Q: The target is a cupin domain-containing protein, with this sequence: MAFYRLFTGPDGQSHMEEYKPPNEMPATGLVFRKHEPGNFIDWHTAPRKQFLVTLEGEVEIGLGDGTVYRLGPGDMMLAEDLDGQGHTTRAVGEIPRVSIAIPVE

The starting binder is a nanobody, numbered sequentially along its chain: QVQLQESGGGLVQPGGSLRLSCAASGSISSLSIIGWYRQPPGKQREWVATILKSGRIGYADSVKGRFAISRDNAKNTVYLQMNDLKPEDTAVYYCNAKKGRSESWGQGTQVTVSS

Structure prediction before any mutation:
């Protein structure tokens, strides 16, 4: 189980770091998502500050320097790269990626 | 794919100023990132300054307060004003632009700061 933070650095690139969220965070919504293996979202920024929780399947998050992070069931990512290059998102593995997006503030 | 051409480099005394220009072959207003990198003699290329589509600006610590990046979208040109130049600022300066998978580099312009 990994907790990551995805954010825009001063160079305009998205960076990933290990993150320890507080025990409690205000949330404004909950969005259920399902993507078939191979589904690819080309370069994009996070639409808002949100937690992404993978429940089933796997996703690859691609960064501008070529680094790729693979997230599976139970992994969490706080996405707050709201401007700049952004990242890519690819559903990988053999089963669909089922995930929850949770807007926070 | 945008093509980039730097100009404005040269020889300057310590404490002096130069303004670099980066002329683009097409619109720069839609680019996600445009910025400046430099390669000092015998060293790897390093980031200097960035301006984002949103207008947000970032600088490397070594140049903060001395360098200023700006752009003129009507002229498809990005500038780097370099003030209080130091010998360690000697490098080839490169303009770089990114949008999605597309990345462009200029050929570079030499800046030499020498007493």
């Amino acid at each position: 189980m990994a907790f990551y933070r995805l954010f825009t650095g001063p160079d305009g690139q998205s960076h990933m770091e290990e993150y320890k969220p507080p025990n409690e965070m205000p949330a404004t919504g909950l969005v259920f998502r399902k993507h078939e293996p191979g589904n690819f979202i080309d370069w994009h920024t996070a639409p808002r500050k949100q937690f992404l929780v993978t429940l089933e399947g796997e996703v690859e998050i691609g960064l501008g320097d070529g680094t790729v992070y693979r997230l599976g069931p139970g992994d969490m990512m706080l996405a707050e790269d709201l401007d700049g290059q952004g990242h890519t998102t690819r559903a990988v593995g053999e089963i669909p990626r089922v995930s929850i997006a949770i807007p926070v503030e | 794919q945008v093509q980039l051409q730097e100009s404005g480099g040269g020889l300057v005394q310590p404490g002096g100023s130069l303004r670099l220009s980066c002329a683009a072959s097409g619109s720069i207003s839609s680019l996600s990132i445009i910025g400046w990198y430099r390669q000092p003699p015998g060293k790897q290329r390093e980031w200097v300054a960035t301006i984002l589509k949103s207008g947000r600006i970032g600088y490397a610590d070594s140049v903060k307060g001395r360098f200023a990046i700006s752009r003129d979208n009507a002229k498809n040109t990005v500038y780097l004003q370099m003030n209080d130049l130091k010998p360690e600022d000697t490098a080839v300066y490169y303009c770089n632009a990114k949008k999605g998978r597309s990345e462009s580099w200029g050929q570079g312009t030499q800046v030499t700061v020498s007493s």

A: All structures and binding effects here are computed estimates, untested by experiment.

Q: The first mutant carries I33W in CDR1, and S54R and R56L in CDR2. I33 rests against the target's G12, G84 and Q85, while S54 hydrogen-bonds and R56 forms a salt bridge to target D83. Is binding predicted to improve?

A: No, it is predicted to fall sharply, and no reliable complex emerges. Tryptophan may be too bulky here, and both partners of D83 are replaced, but these effects cannot be separated.

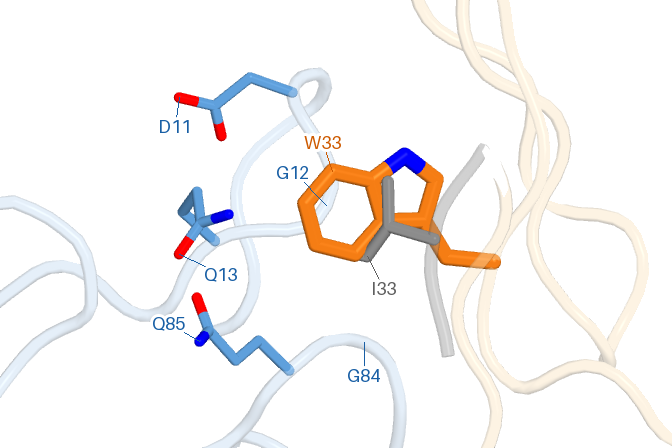
I33W near target G12, G84 and Q85, with the old side chain gray, the new one orange and target residues blue. These views use one predicted model apiece and draw its polar contacts as dashes; some don't hold up in repeat predictions, and the text doesn't count them.

Q: R56S replaces the arginine paired with target D83, and G58L, also in CDR2, replaces a glycine grazing target P10. Do they disrupt the modelled association?

A: Yes, severely, leaving no dependable pose. Serine cannot supply the positive charge, and leucine may crowd P10.

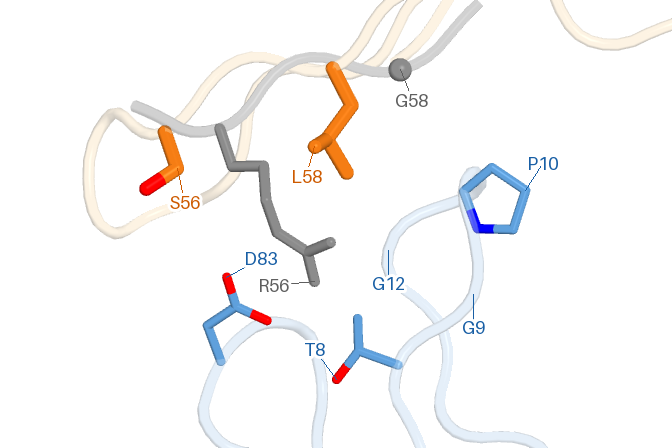
G58L and R56S near target P10, G12 and D83.

Q: I33V shortens the side chain against target G12, G84 and Q85. K98P replaces a CDR3 lysine that brushes target Q13 and Q85. Is this mutant expected to bind worse than the starting design?

A: No, better, and it becomes the reference. V33 keeps G12 and Q85, while P98 lightly meets Q13, G64 and Q85. Binder K99 now lies against target W43 and Q85, and G100 trades its hydrogen bond to Q85 for a backbone bond with target G64. Binder L52 loses G12, and S54 its bond to D83. Proline may stiffen CDR3 in a useful shape, though neither replacement is tested alone.

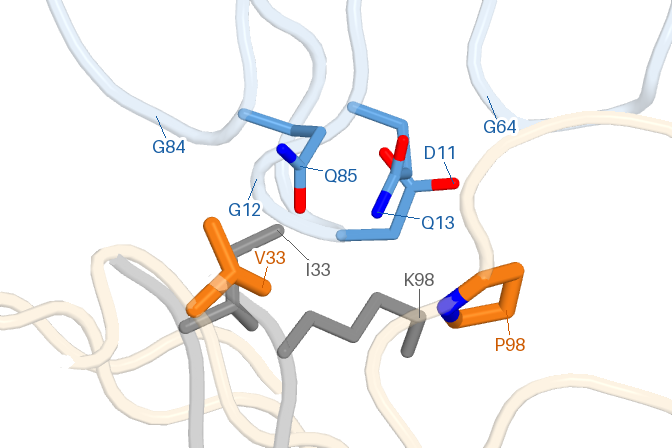
I33V and K98P near target G12, Q13, G64 and Q85.

Q: Next come S32A, I57L and R101Y. S32 in CDR1 skims target G84, I57 in CDR2 has no lasting contact, and R101 in CDR3 now leans on target G66. Do they enhance predicted binding?

A: No, they reduce it. A32 lightly touches G84 and Q85, L57 stays uninvolved, and Y101 only grazes G66. The looser CDR3 contact may contribute.

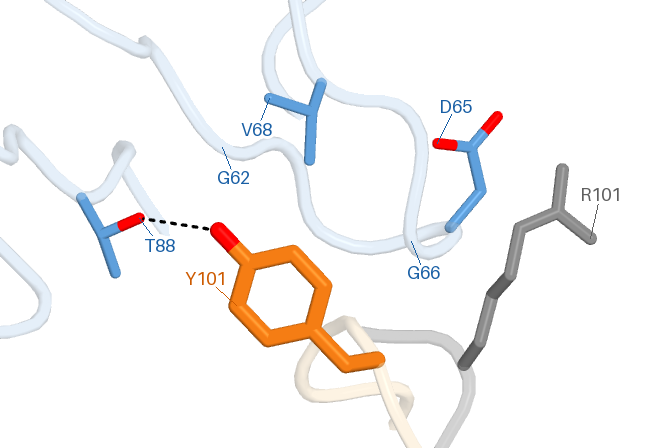
R101Y near target D65, G66 and V68.

Q: V33T changes the valine against target G12 and Q85, and R101Q the arginine against target G66. Is association disrupted in the model?

A: Yes, greatly, with no trustworthy placement of the binder. Threonine has valine's shape but swaps a methyl for a hydroxyl, which may be costly to bury. R101Q could also matter.

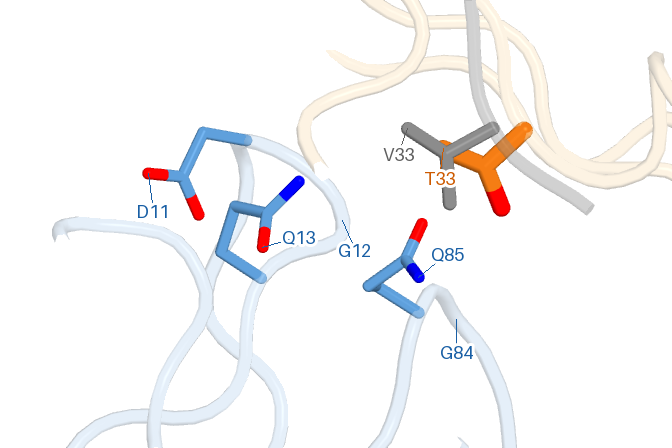
V33T near target G12, G84 and Q85.

Q: K99H and G100L both alter CDR3, where K99 lies against target W43 and Q85 and G100 bonds to the backbone of target G64. Is predicted binding worse than the reference's?

A: Yes, worse. H99 only brushes Q85, and L100 has no stable contact. Lysine's long chain probably suits the tryptophan surface, and glycine may permit a backbone turn that leucine resists.

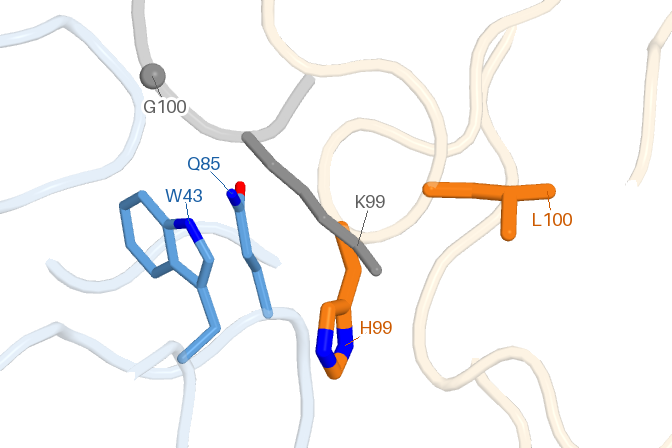
K99H and G100L with target W43 and Q85, the old binder laid onto the new pose.

Q: Consider S32T, T50I and K99R. S32 skims target G84, T50 in CDR2 touches target D11 and hydrogen-bonds to its backbone, and K99 meets target W43 and Q85. Is stronger binding expected?

A: No, weaker. T32 still skims G84, and I50 touches D11 but lacks the hydroxyl for the bond. R99 merely grazes Q85, and binder G100 loses its bond to target G64. Positive charge at 99 seems insufficient to hold this arrangement.

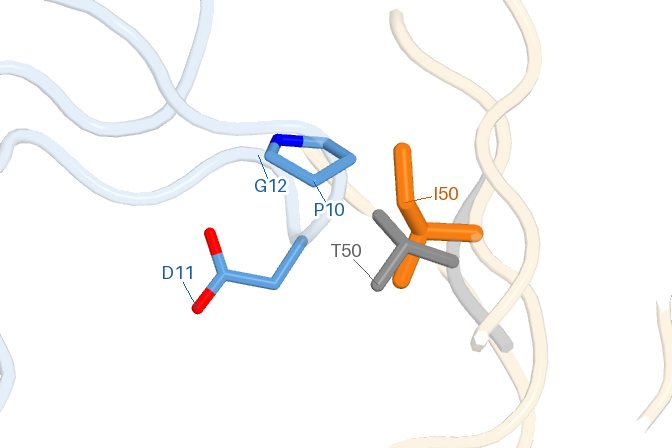
T50I near target P10, D11 and G12.

Q: V33T, R56K and R101Y alter the residues touching target G12 and Q85, D83, and G66, respectively. Do they disrupt the predicted association?

A: Yes, badly, and the complex cannot be modelled with confidence. Both mutants containing V33T behave this way, casting suspicion on a polar group there without isolating it.

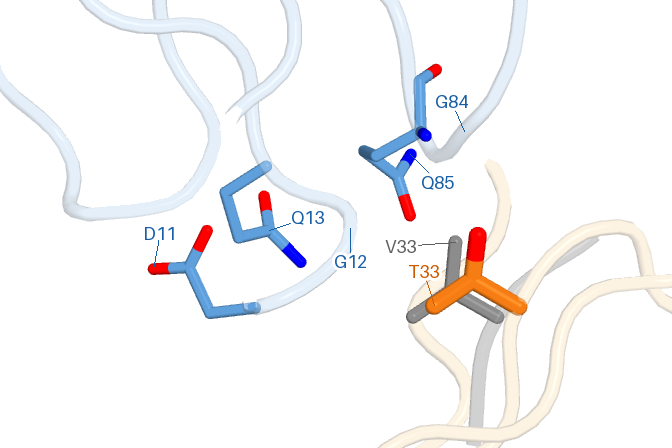
V33T beside target D11, G12 and Q85.

Q: R56S and G100S put serines where the binder has its salt bridge to target D83 and its backbone bond to target G64. Does this mutant fare worse in the predictions?

A: Yes, worse than the reference. Neither serine holds a contact, and binder K99 comes away from target W43 and Q85. Even a small side chain at 100 may unsettle the loop, although the lost charge is another explanation.

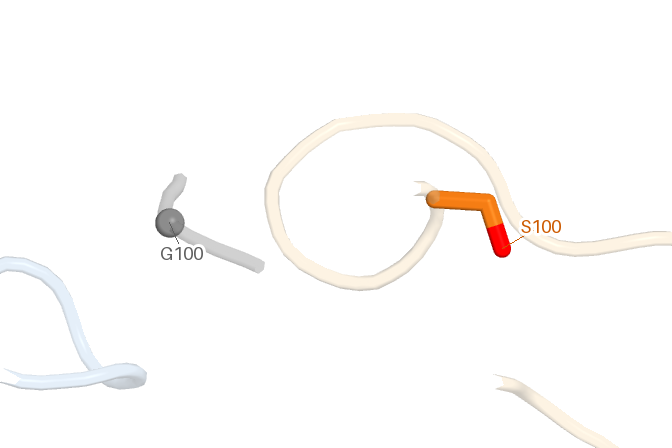
G100S, with the old binder laid onto the new pose and no target residue close enough to draw.

Q: Now take V33Y, P98K and R101G. V33 meets target G12 and Q85, P98 brushes target Q13, G64 and Q85, and R101 meets target G66. Does modelled binding strengthen?

A: No, it weakens greatly, and no credible pose remains. Tyrosine, like tryptophan, may overfill position 33, and restoring lysine could relax the shape that proline supports.

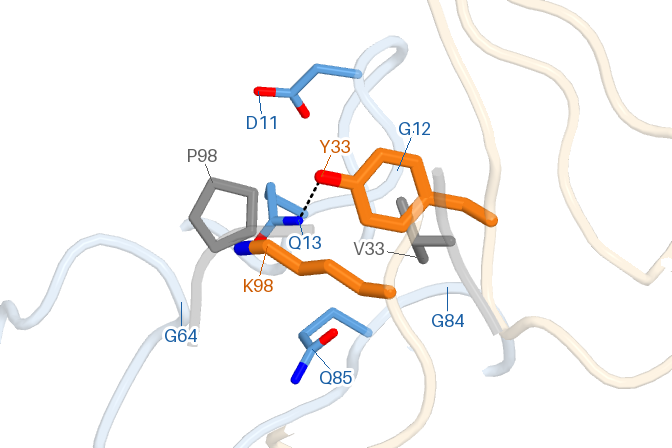
V33Y and P98K near target G12, Q13, G64 and Q85.

Q: With S32E, L52Y and G100P, the changes fall on S32 by target G84, CDR2's L52 against target D83 and G84, and G100, bonded to target G64. Is disruption predicted?

A: Yes, severe disruption, with the binding position left uncertain. Proline lacks a backbone NH and restricts the loop, while glutamate brings negative charge toward an acidic region. Tyrosine's part is unknown.

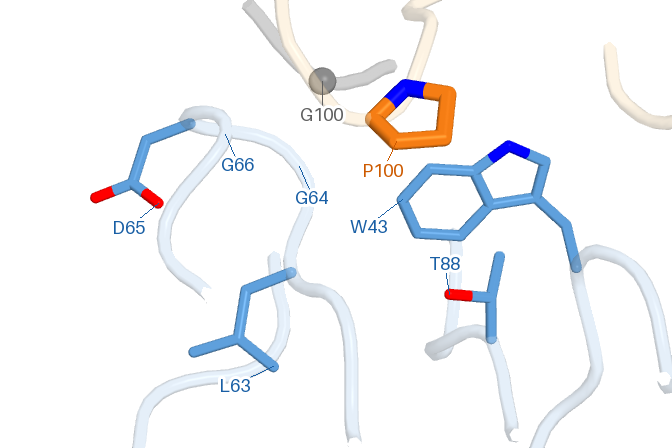
G100P near target W43, G64 and D65.

Q: G58F, P98A and G100R replace the glycine near target P10, the proline near target Q13, G64 and Q85, and the glycine bonded to G64. Is the expected binding worse than the reference's?

A: Yes, far worse, with no convincing complex. Large side chains at both glycine sites may clash, and alanine gives up proline's rigidity.

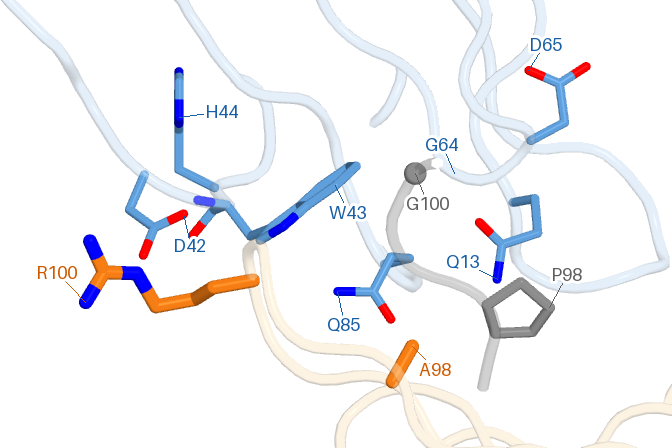
G100R and P98A near target Q13, W43, G64 and Q85, the mutant laid onto the earlier design's pose.

Q: L52F, R56H and G100L change the leucine against target D83 and G84, the arginine paired with D83, and the glycine bonded to target G64. Do they enhance computed binding?

A: No, they reduce it. F52 keeps D83 and G84 and also reaches target T8 and G12. But H56 and L100 make no lasting contacts, and binder V33 loses target Q85. Histidine is shorter than arginine and mostly neutral, so probably a poor partner for D83.

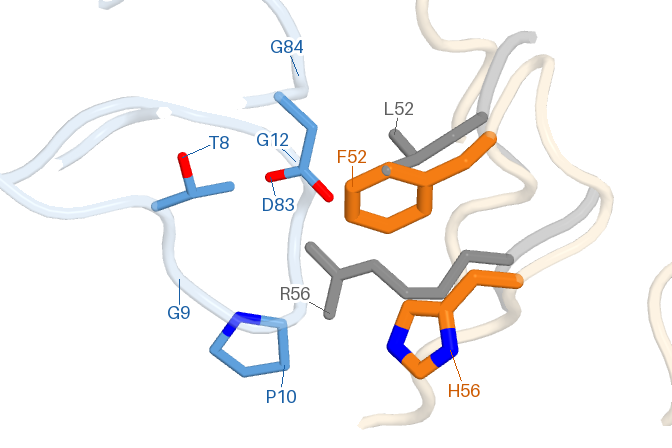
L52F and R56H near target T8, G12, D83 and G84.

Q: Another mutant combines L52F, R56K and R101G. L52 and R56 both meet target D83, L52 also touches G84, and R101 leans on G66. Is association predicted to suffer?

A: No, it is promoted, and this becomes the reference. F52 spans target T8, G12, D83 and G84, K56 preserves the salt bridge, and G101 adds a backbone bond with target G64. The ring plausibly suits the flat surface that glycines offer. Each replacement has appeared in a poorer mutant, so the combination matters.

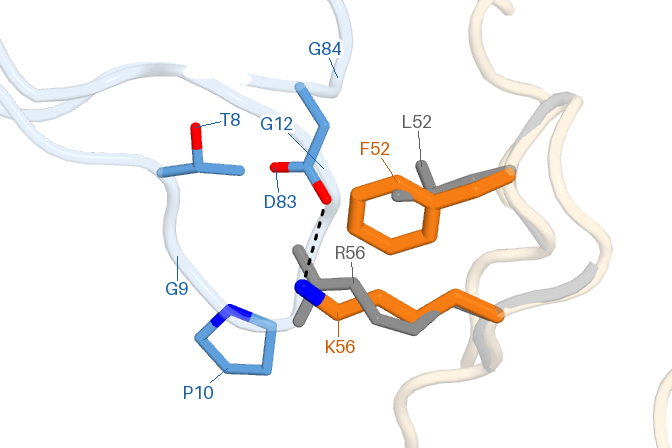
L52F and R56K beside target T8, G12, D83 and G84.

Q: What about S32A, I34T and T50S? S32 grazes target G84 and Q85, I34 in CDR1 has no persistent contact, and T50 touches target D11 and bonds to its backbone. Is this worse than the reference in the model?

A: No, it is better, and all three are carried forward. A32 settles against Q85, S50 keeps both interactions with D11, and T34 remains uninvolved. Alanine's closer fit may help, but S32A also appeared in a weaker mutant, and the contacts do not fully explain the gain.

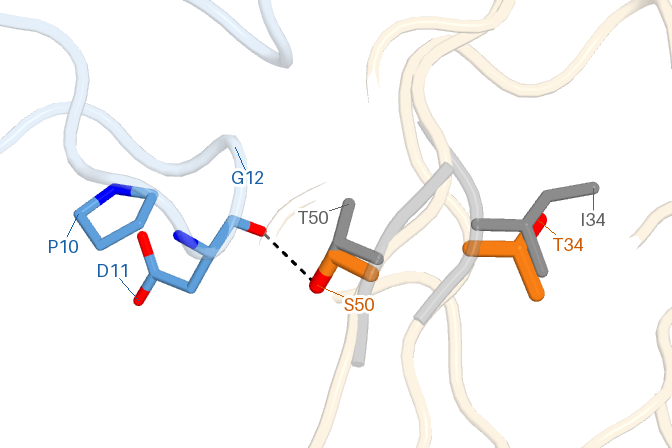
T50S and I34T, with target P10, D11 and G12.

Q: S50V, F52V and G58S all alter CDR2. S50 bonds to target D11, F52 covers target T8, G12, D83 and G84, and G58 grazes target P10. Is binding expected to improve?

A: No, it drops steeply. S58 gains contact with P10 and a hydrogen bond to its backbone. However, V50 touches D11 without bonding, V52 retains only G84, and binder P98 loses a backbone hydrogen bond that the reference makes to target Q13. Losing the hydroxyl and the ring probably outweighs the new bond.

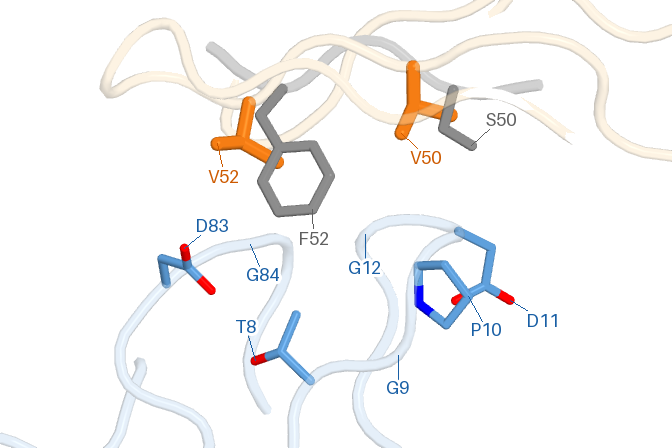
F52V and S50V near target T8, D11, G12, D83 and G84.

Q: Which design is best overall?

A: The one carrying S32A, I33V, I34T, T50S, L52F, R56K, K98P and R101G. It has a confidently modelled interface and is predicted to bind far better than the start.

Its sequence is: QVQLQESGGGLVQPGGSLRLSCAASGSISSLAVTGWYRQPPGKQREWVASIFKSGKIGYADSVKGRFAISRDNAKNTVYLQMNDLKPEDTAVYYCNAPKGGSESWGQGTQVTVSS

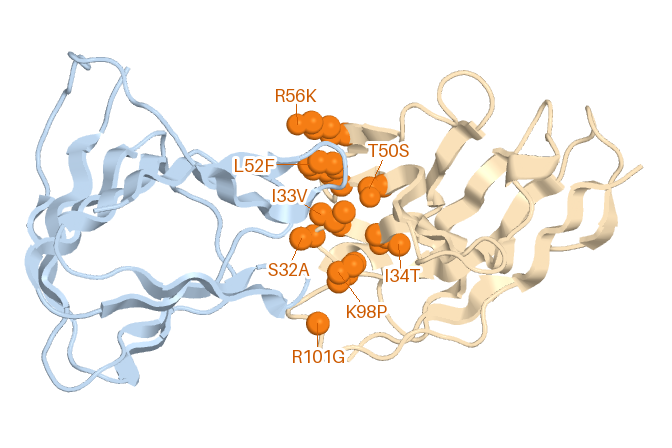
The whole final complex, with the target pale blue, the binder pale orange and side chains that differ from the start as orange spheres.

Q: What does this target want from a binder?

A: The predictions favor close cover of its glycine-rich surface, with a few polar anchors. Binder position 33 suits a compact hydrophobic residue against target G12, G84 and Q85, with alanine at 32 beside Q85. Phenylalanine at 52 extends that cover to target T8 and D83, and framework W47 rests on target P10 and D11. Position 50 favors a small hydroxyl side chain for the D11 backbone, and 56 a lysine or arginine for D83.

In CDR3, the favored residues are proline at 98, bonding through its backbone to target Q13, lysine at 99 against target W43 and Q85, and glycines at 100 and 101 for the backbone of target G64.

Since replacements always come in groups, the cautions are inferences. The predictions argue against aromatic or polar residues at 33, bulk at 58, losing the hydroxyl at 50 or the charge at 56, and replacing P98, K99 or G100.